# Changes to a minibinder against RuvC

Target, the crossover junction endodeoxyribonuclease RuvC from Chloroflexus aggregans: MRALGIDPGTATMGWGVVERDGGVLRLVDVGALTTPAGMPQPERLLQLYNGLRAIIERLQPDTAAVEELFFGKNVNTALTVGQARGVALLALAQAGIPVYEYKPTAVKQAVAGYGGADKRQMQEMVRLTLGLATVPRPDDAADALAIAICHAYTAPTLQRFGVS

Starting binder, 83 residues: QELAFAILFGIYQYAYLYKRAKTKKDKKIVANMAARKGGIAEFLSALTGKPPEEITEEEIEEYIASLSDEQIEELYEAAEALQ

The predicted pose of the binder on its target:
Amino acid sequence: MRALGIDPGTATMGWGVVERDGGVLRLVDVGALTTPAGMPQPERLLQLYNGLRAIIERLQPDTAAVEELFFGKNVNTALTVGQARGVALLALAQAGIPVYEYKPTAVKQAVAGYGGADKRQMQEMVRLTLGLATVPRPDDAADALAIAICHAYTAPTLQRFGVS
Amino acid sequence: QELAFAILFGIYQYAYLYKRAKTKKDKKIVANMAARKGGIAEFLSALTGKPPEEITEEEIEEYIASLSDEQIEELYEAAEALQ
């Protein structure tokens, strides 16, 4: 079962794909979609959409996950993250891929064993869980892998109880 | 049953990662995370008769290090059966 995790953003959209085979998680691929700061917002969103569609076609995830939005900052930051997130949801819906949301504390509990894990602890556990020599970069890519790992551990339970 | 799943899967996860860790530094990171996860200390408390707050990180590390590959796989299968 292949799980895609997405950390949405206009400048950088992190993505990571993991495959669960029994009790073992492995990295399939990871990266970040980037857009130039000087590019108009509609073109930036189109570039993210086209990039994410290509990733979906190439890697064929069975399911996908995003983190719940956090509104602790100004409205402009929330809007730009929300626009990128909407692009990701559209691409997934067009591909027929079910999408799930996770709270940040749920991602931390699944990856690091407790909801109070800091960013460095999360990145080390992503590396160790996937058997990598170094922490994936950029931070957005590592964050997307954390979301993917969380989802890969949880998805069998969700499929059993939630989908008809 | 959710508590039993969380305990078994937690033990499996950290034992598996501990065995795969290539350095002593990485093994210590895994052991530290295992000590922070609830359930493992409670499980060892039941086995040893010690209160959970008296279970040390070193005791948790010793336990997960003692599990064979076969025992680790059995933990995963037992946890999956509870889902």

The site includes a target helix ending in A110, V111 and A112, the loop at G113 and Y114, and a helical face carrying Q121, E124, M125, R127, L128 and T129. It extends to target R20 through V24 and the helix bearing Y153, T157 and R160. Every structure and binding outcome here is a prediction from a modeled interface, with nothing measured.

Each round changes the current lead, initially the starting binder.

## Round 1: Q83->F

The Q83->F variant is predicted to lose affinity. At the binder's C terminus, Q83 hydrogen-bonds to target T157 and, through its backbone, to R160. Phenylalanine only rests against T157, which probably fails to repay the lost bonds. Q83 stays.

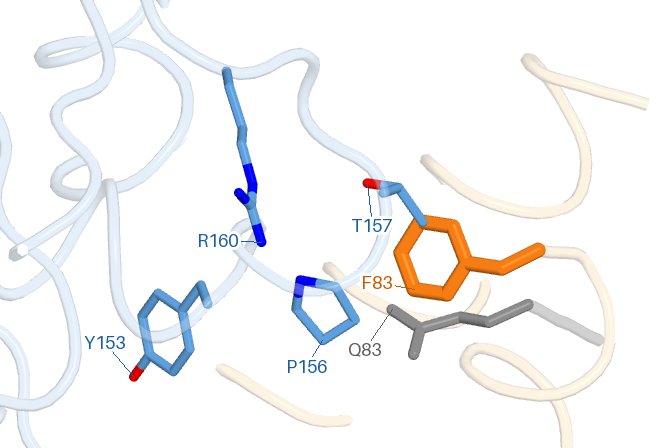
Q83->F, with the old side chain in gray, the new in orange, and target Y153, P156, T157 and R160 in blue. These views use one predicted model apiece and draw its polar contacts as dashes; only those that persist from model to model count as bonds in the text.

## Round 2: E57->Q

Effect on affinity, E57->Q: none expected. Neither side chain makes a lasting target contact from this spot in binder helix 4, so removing the charge seems to matter little. The change is not kept.

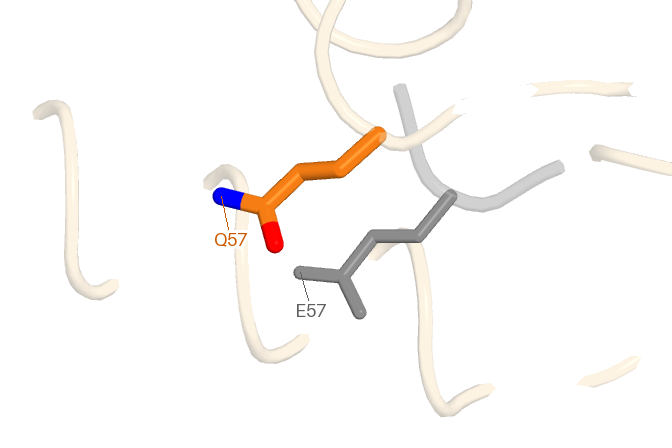
E57->Q, with no target residue near enough to draw.

## Round 3: Y14->F

Let's talk about Y14->F. It helps predicted binding. In binder helix 1, Y14 hydrogen-bonds to the backbone of target A112 and G113. Without the hydroxyl, the ring lies against G113 and M125, suggesting that nonpolar packing is worth more here than those bonds. This variant becomes the current lead.

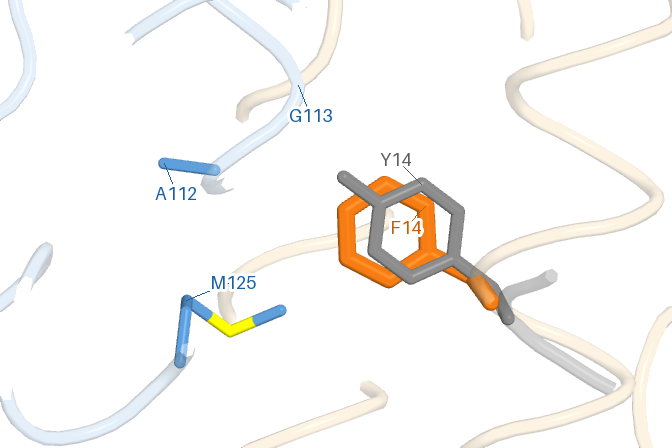
Y14->F beside target A112, G113 and M125.

## Round 4: Q13->R

The Q13->R variant is predicted to gain a great deal of affinity. Q13, in binder helix 1, already hydrogen-bonds to the backbone of target A110 and V111. Arginine keeps those bonds, adds others to T129 and Y153, and packs against V111 and Y153.

Its reach and multiple donors probably let it tie these parts of the target together, and a positive charge generally suits the exposed carbonyls at a helix's end. R13 is carried forward.

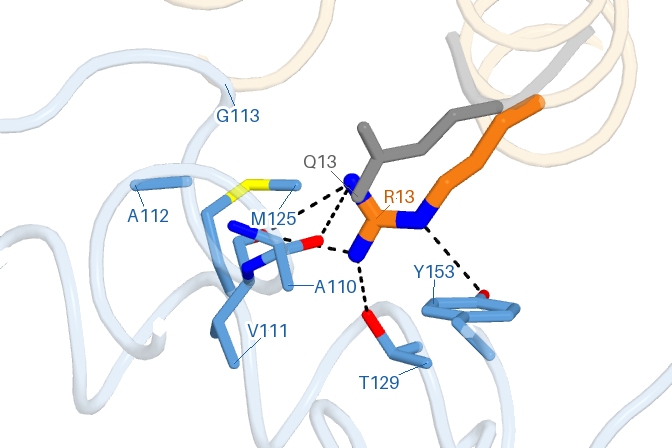
Q13->R among target A110, V111, T129 and Y153.

## Round 5: I29->K

Predicted effect on affinity, I29->K: detrimental. I29, in binder helix 2, packs against target E124 and L128. Lysine forms a salt bridge with E124, but gives up that packing and sits near the positive R127. These costs likely outweigh the new charge pair, and I29 stays.

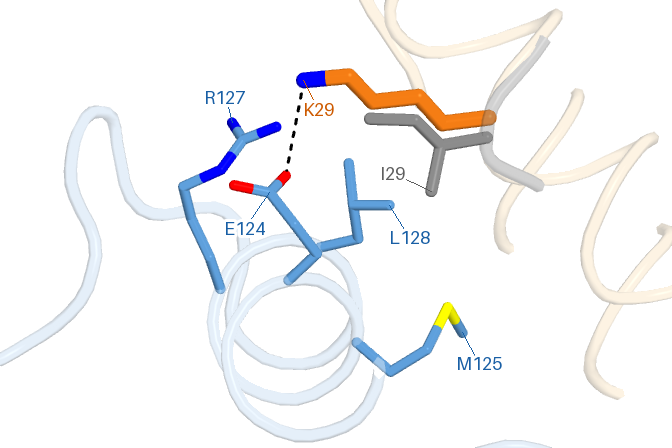
I29->K facing target E124, R127 and L128.

## Round 6: Y12->F

Consider Y12->F. It leaves modeled binding about the same. The ring in binder helix 1 still covers target G23, and the lost hydrogen bond to that residue's backbone appears dispensable. The current lead keeps Y12.

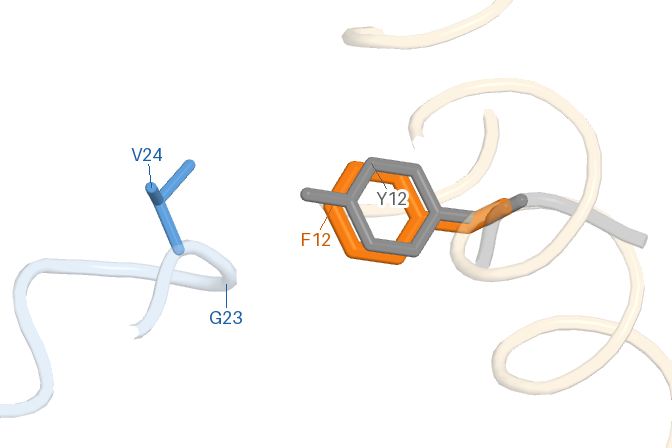
Y12->F next to target G23 and V24.

## Round 7: L17->N/M33->L/G38->Y

The L17->N/M33->L/G38->Y variant is expected to lose affinity. In binder helix 1, N17 replaces light contacts to target M125, L128 and T129 with a hydrogen bond to T129. In helix 2, L33 still meets target Q121 and M125 but loses A112 and Y114. In helix 3, Y38 turns a faint contact with target G113 into a hydrogen bond between backbones.

Binder R13 also loses its bonds to target V111 and T129. That may be the main cost, but no single change can be blamed. None is kept.

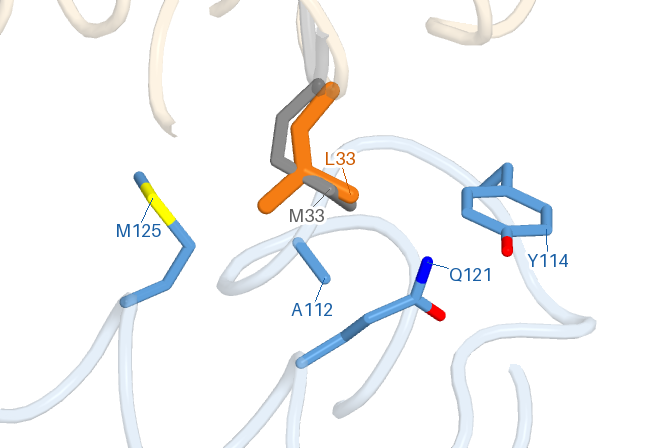
M33->L with target A112, Y114, Q121 and M125.

## Round 8: Q83->S

Computed effect on affinity, Q83->S: detrimental. Binder Q83 only grazes target T157 in the current lead, while serine bonds through its backbone to target R160. That swap does not explain the drop, though packing lost at binder F14, I29 and M33 may contribute. Q83 stays.

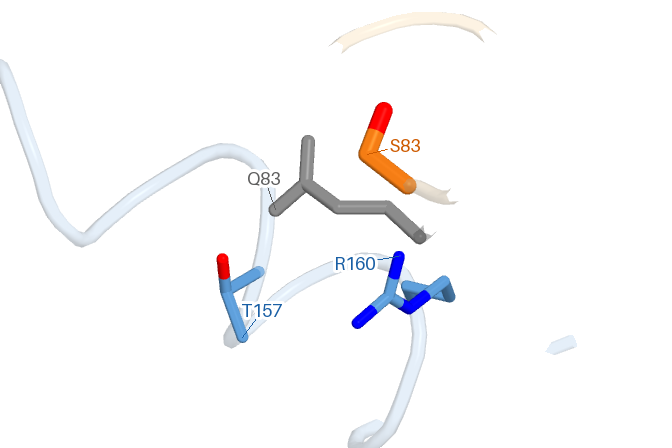
Q83->S near target T157 and R160.

## Round 9: F14->L

Let's look at F14->L. It hurts predicted binding. Binder F14 lies against target G113, whereas leucine only brushes M125, and binder R13 loses its bond to target Y153. A flat ring probably covers the glycine backbone better than a branched side chain. F14 is retained.

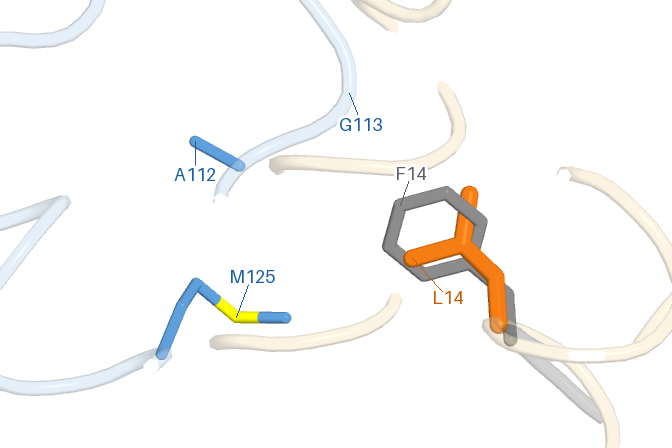
F14->L beside target A112, G113 and M125.

## Round 10: Y12->A

The Y12->A variant is predicted to keep roughly the affinity of the current lead. Alanine loses both the packing and the hydrogen bond to target G23. Binder Y76 picks up a bond to that same backbone, which may compensate. The change is not adopted.

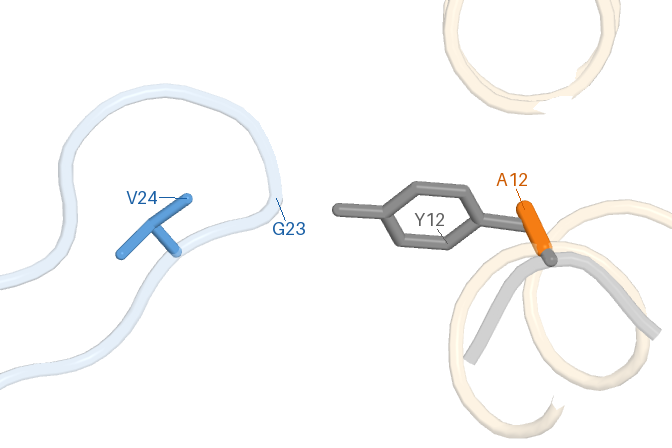
Y12->A next to target G23 and V24.

## Round 11: Y76->F

Effect on affinity, Y76->F: none expected. From binder helix 5, either ring rests on target G22 and G23, so the hydroxyl seems to add little. Y76 stays.

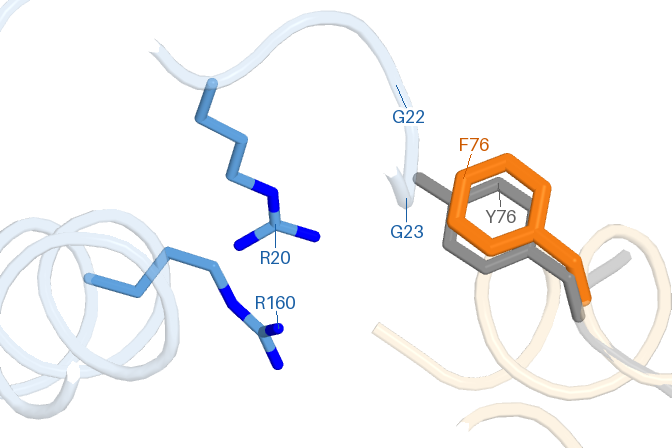
Y76->F with target R20, G22, G23 and R160.

## Round 12: R13->W

Let's talk about R13->W. It severely hurts predicted binding. Binder R13 links target A110, V111, T129 and Y153, but the tryptophan variant cannot be placed reliably on the target, so its contacts are unknown. A bulky, rigid ring with a single donor presumably cannot reproduce arginine's network. R13 stays.

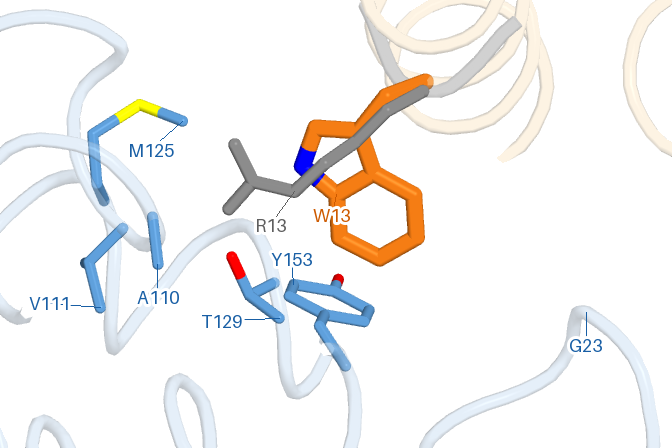
R13->W with target A110, V111, T129 and Y153.

## Round 13: E80->V

The E80->V variant is predicted to lose a great deal of affinity. E80, in binder helix 5, makes only light contact with target R20 and R160. Valine packs against target P156 and bonds through its backbone to R160.

These local contacts hardly explain so large a loss. Removing a negative charge near the target's arginines may matter, as may the loss of binder R13's bond to target A110. E80 is retained.

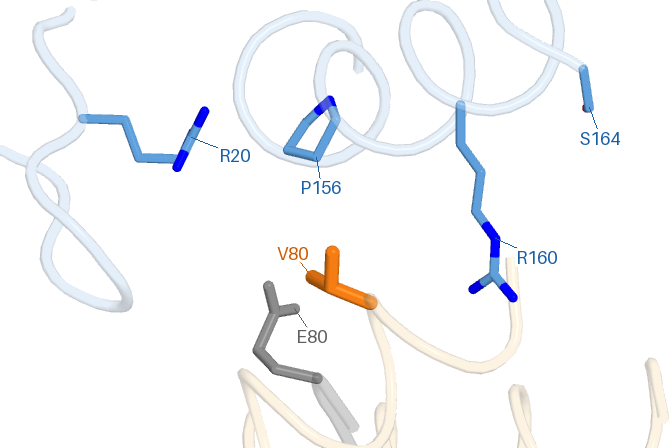
E80->V near target R20, P156 and R160.

## Round 14: M33->K

Predicted effect on affinity, M33->K: strongly detrimental. Binder M33 nestles among target A112, Y114, Q121 and M125. Lysine instead lies along E124, M125 and L128, forming a salt bridge with E124.

The binder shifts on the target, its R13 losing the bond to target Y153 and its F14 leaving target G113. A long, charged side chain seems unable to settle where methionine sits. The change is dropped.

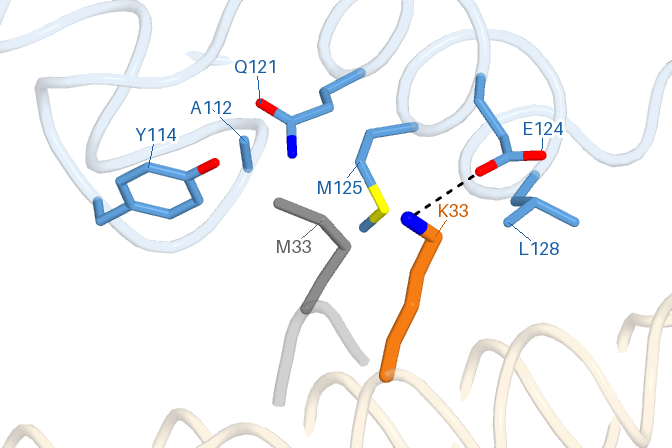
M33->K among target Y114, Q121, E124, M125 and L128.

## Round 15: M33->A/K37->N/G38->T

Consider M33->A/K37->N/G38->T. Together they help predicted binding. Binder A33 keeps only the contact with target M125. In the following binder loop, N37 hydrogen-bonds to the backbone of target G113, where lysine merely packs. Binder T38 has no lasting contact, losing glycine's faint one with target G113.

Less bulk at 33 and the new bond are both plausible causes, but their effects are not separated. All three changes enter the current lead.

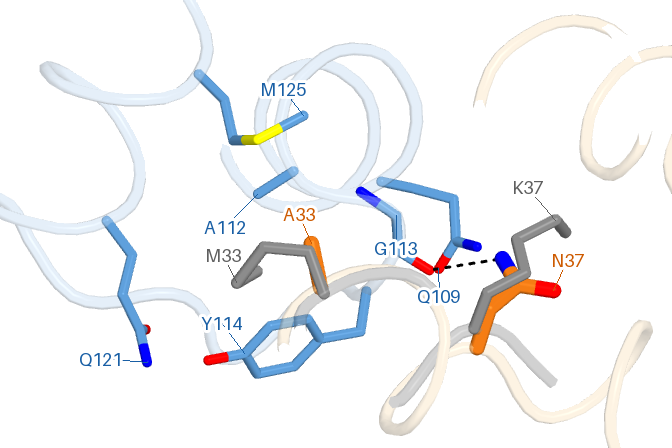
M33->A/K37->N with target A112, G113, Y114, Q121 and M125.

## Round 16: A33->S

The A33->S variant is predicted to gain a little affinity. Serine keeps alanine's contact with target M125 and adds hydrogen bonds to Q121 and the A112 backbone. The backbone of binder I29 also bonds to target Q121, while binder E80 loses a salt bridge to target R20. The small hydroxyl apparently reaches polar partners without crowding the site. S33 is carried forward.

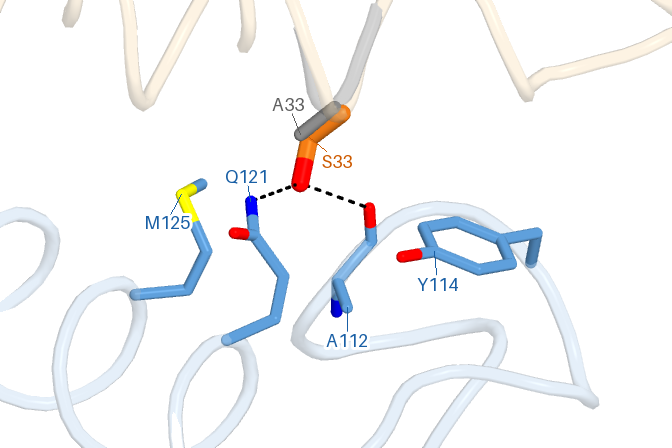
A33->S among target A112, Y114, Q121 and M125.

## Round 17: K25->R

Effect on affinity, K25->R: none expected. K25, in binder helix 2, has no persistent partner on the target. Arginine reaches a salt bridge with target E124 but also approaches R120 and R127, so attraction and repulsion may cancel. K25 stays.

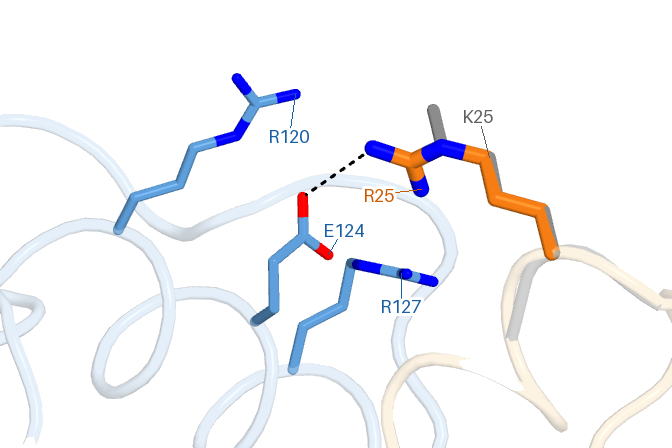
K25->R facing target R120, E124 and R127.

## Round 18: E2->R

Let's look at E2->R. It leaves predicted binding about the same. Neither residue engages the target steadily from the start of binder helix 1, which probably explains why the charge reversal is tolerated. It is not kept.

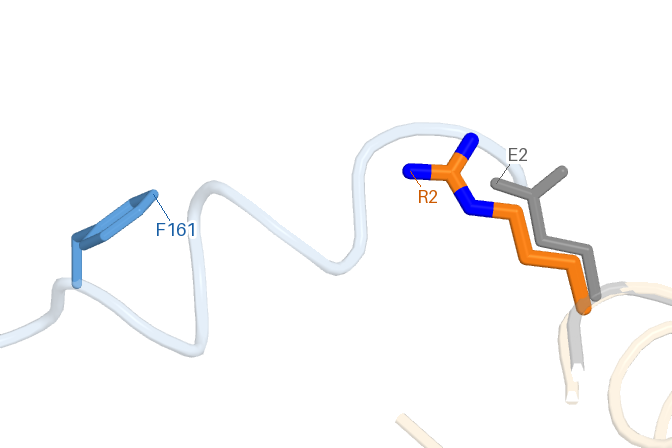
E2->R near target F161.

## The final design

The best design is the lead from round 16, carrying Q13->R/Y14->F/M33->S/K37->N/G38->T. It is predicted to bind far better than the start, and its interface is modeled with confidence.

Final sequence: QELAFAILFGIYRFAYLYKRAKTKKDKKIVANSAARNTGIAEFLSALTGKPPEEITEEEIEEYIASLSDEQIEELYEAAEALQ

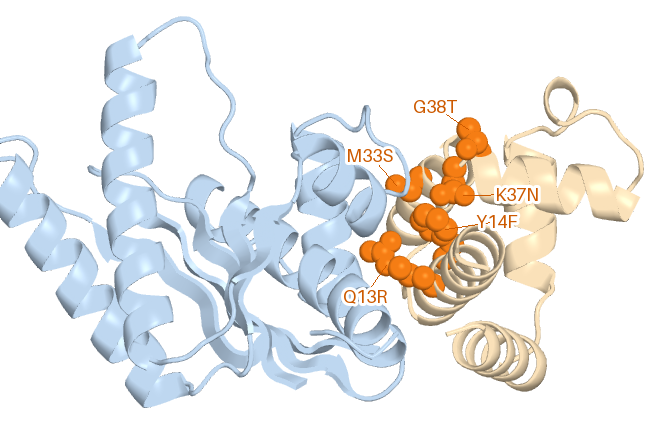
The final complex, with the target pale blue, the binder pale orange and the side chains that differ from the start as orange spheres.

## What this target wants from a binder

The predictions most strongly favor arginine at binder position 13, joining the backbone of target A110 and V111 to T129 and Y153. Beside it, they prefer phenylalanine at 14 over tyrosine or leucine, lying against target G113. They favor a small side chain at binder 33, with serine slightly ahead of alanine, though this is shown only alongside N37 and T38.

They also favor keeping binder I29 as a nonpolar contact for target L128, binder E80 as an acid near target R20 and R160, and binder Q83 near target T157. Binder positions 2, 12, 25 and 57 tolerate the changes tried, and either aromatic ring tested serves at 76.

The models argue against tryptophan at 13, valine at 80, and lysine at 29 or 33. A salt bridge to target E124 forms from binder position 25, 29 or 33, yet never improves predicted binding, and the design fares worse wherever that bridge displaces existing packing.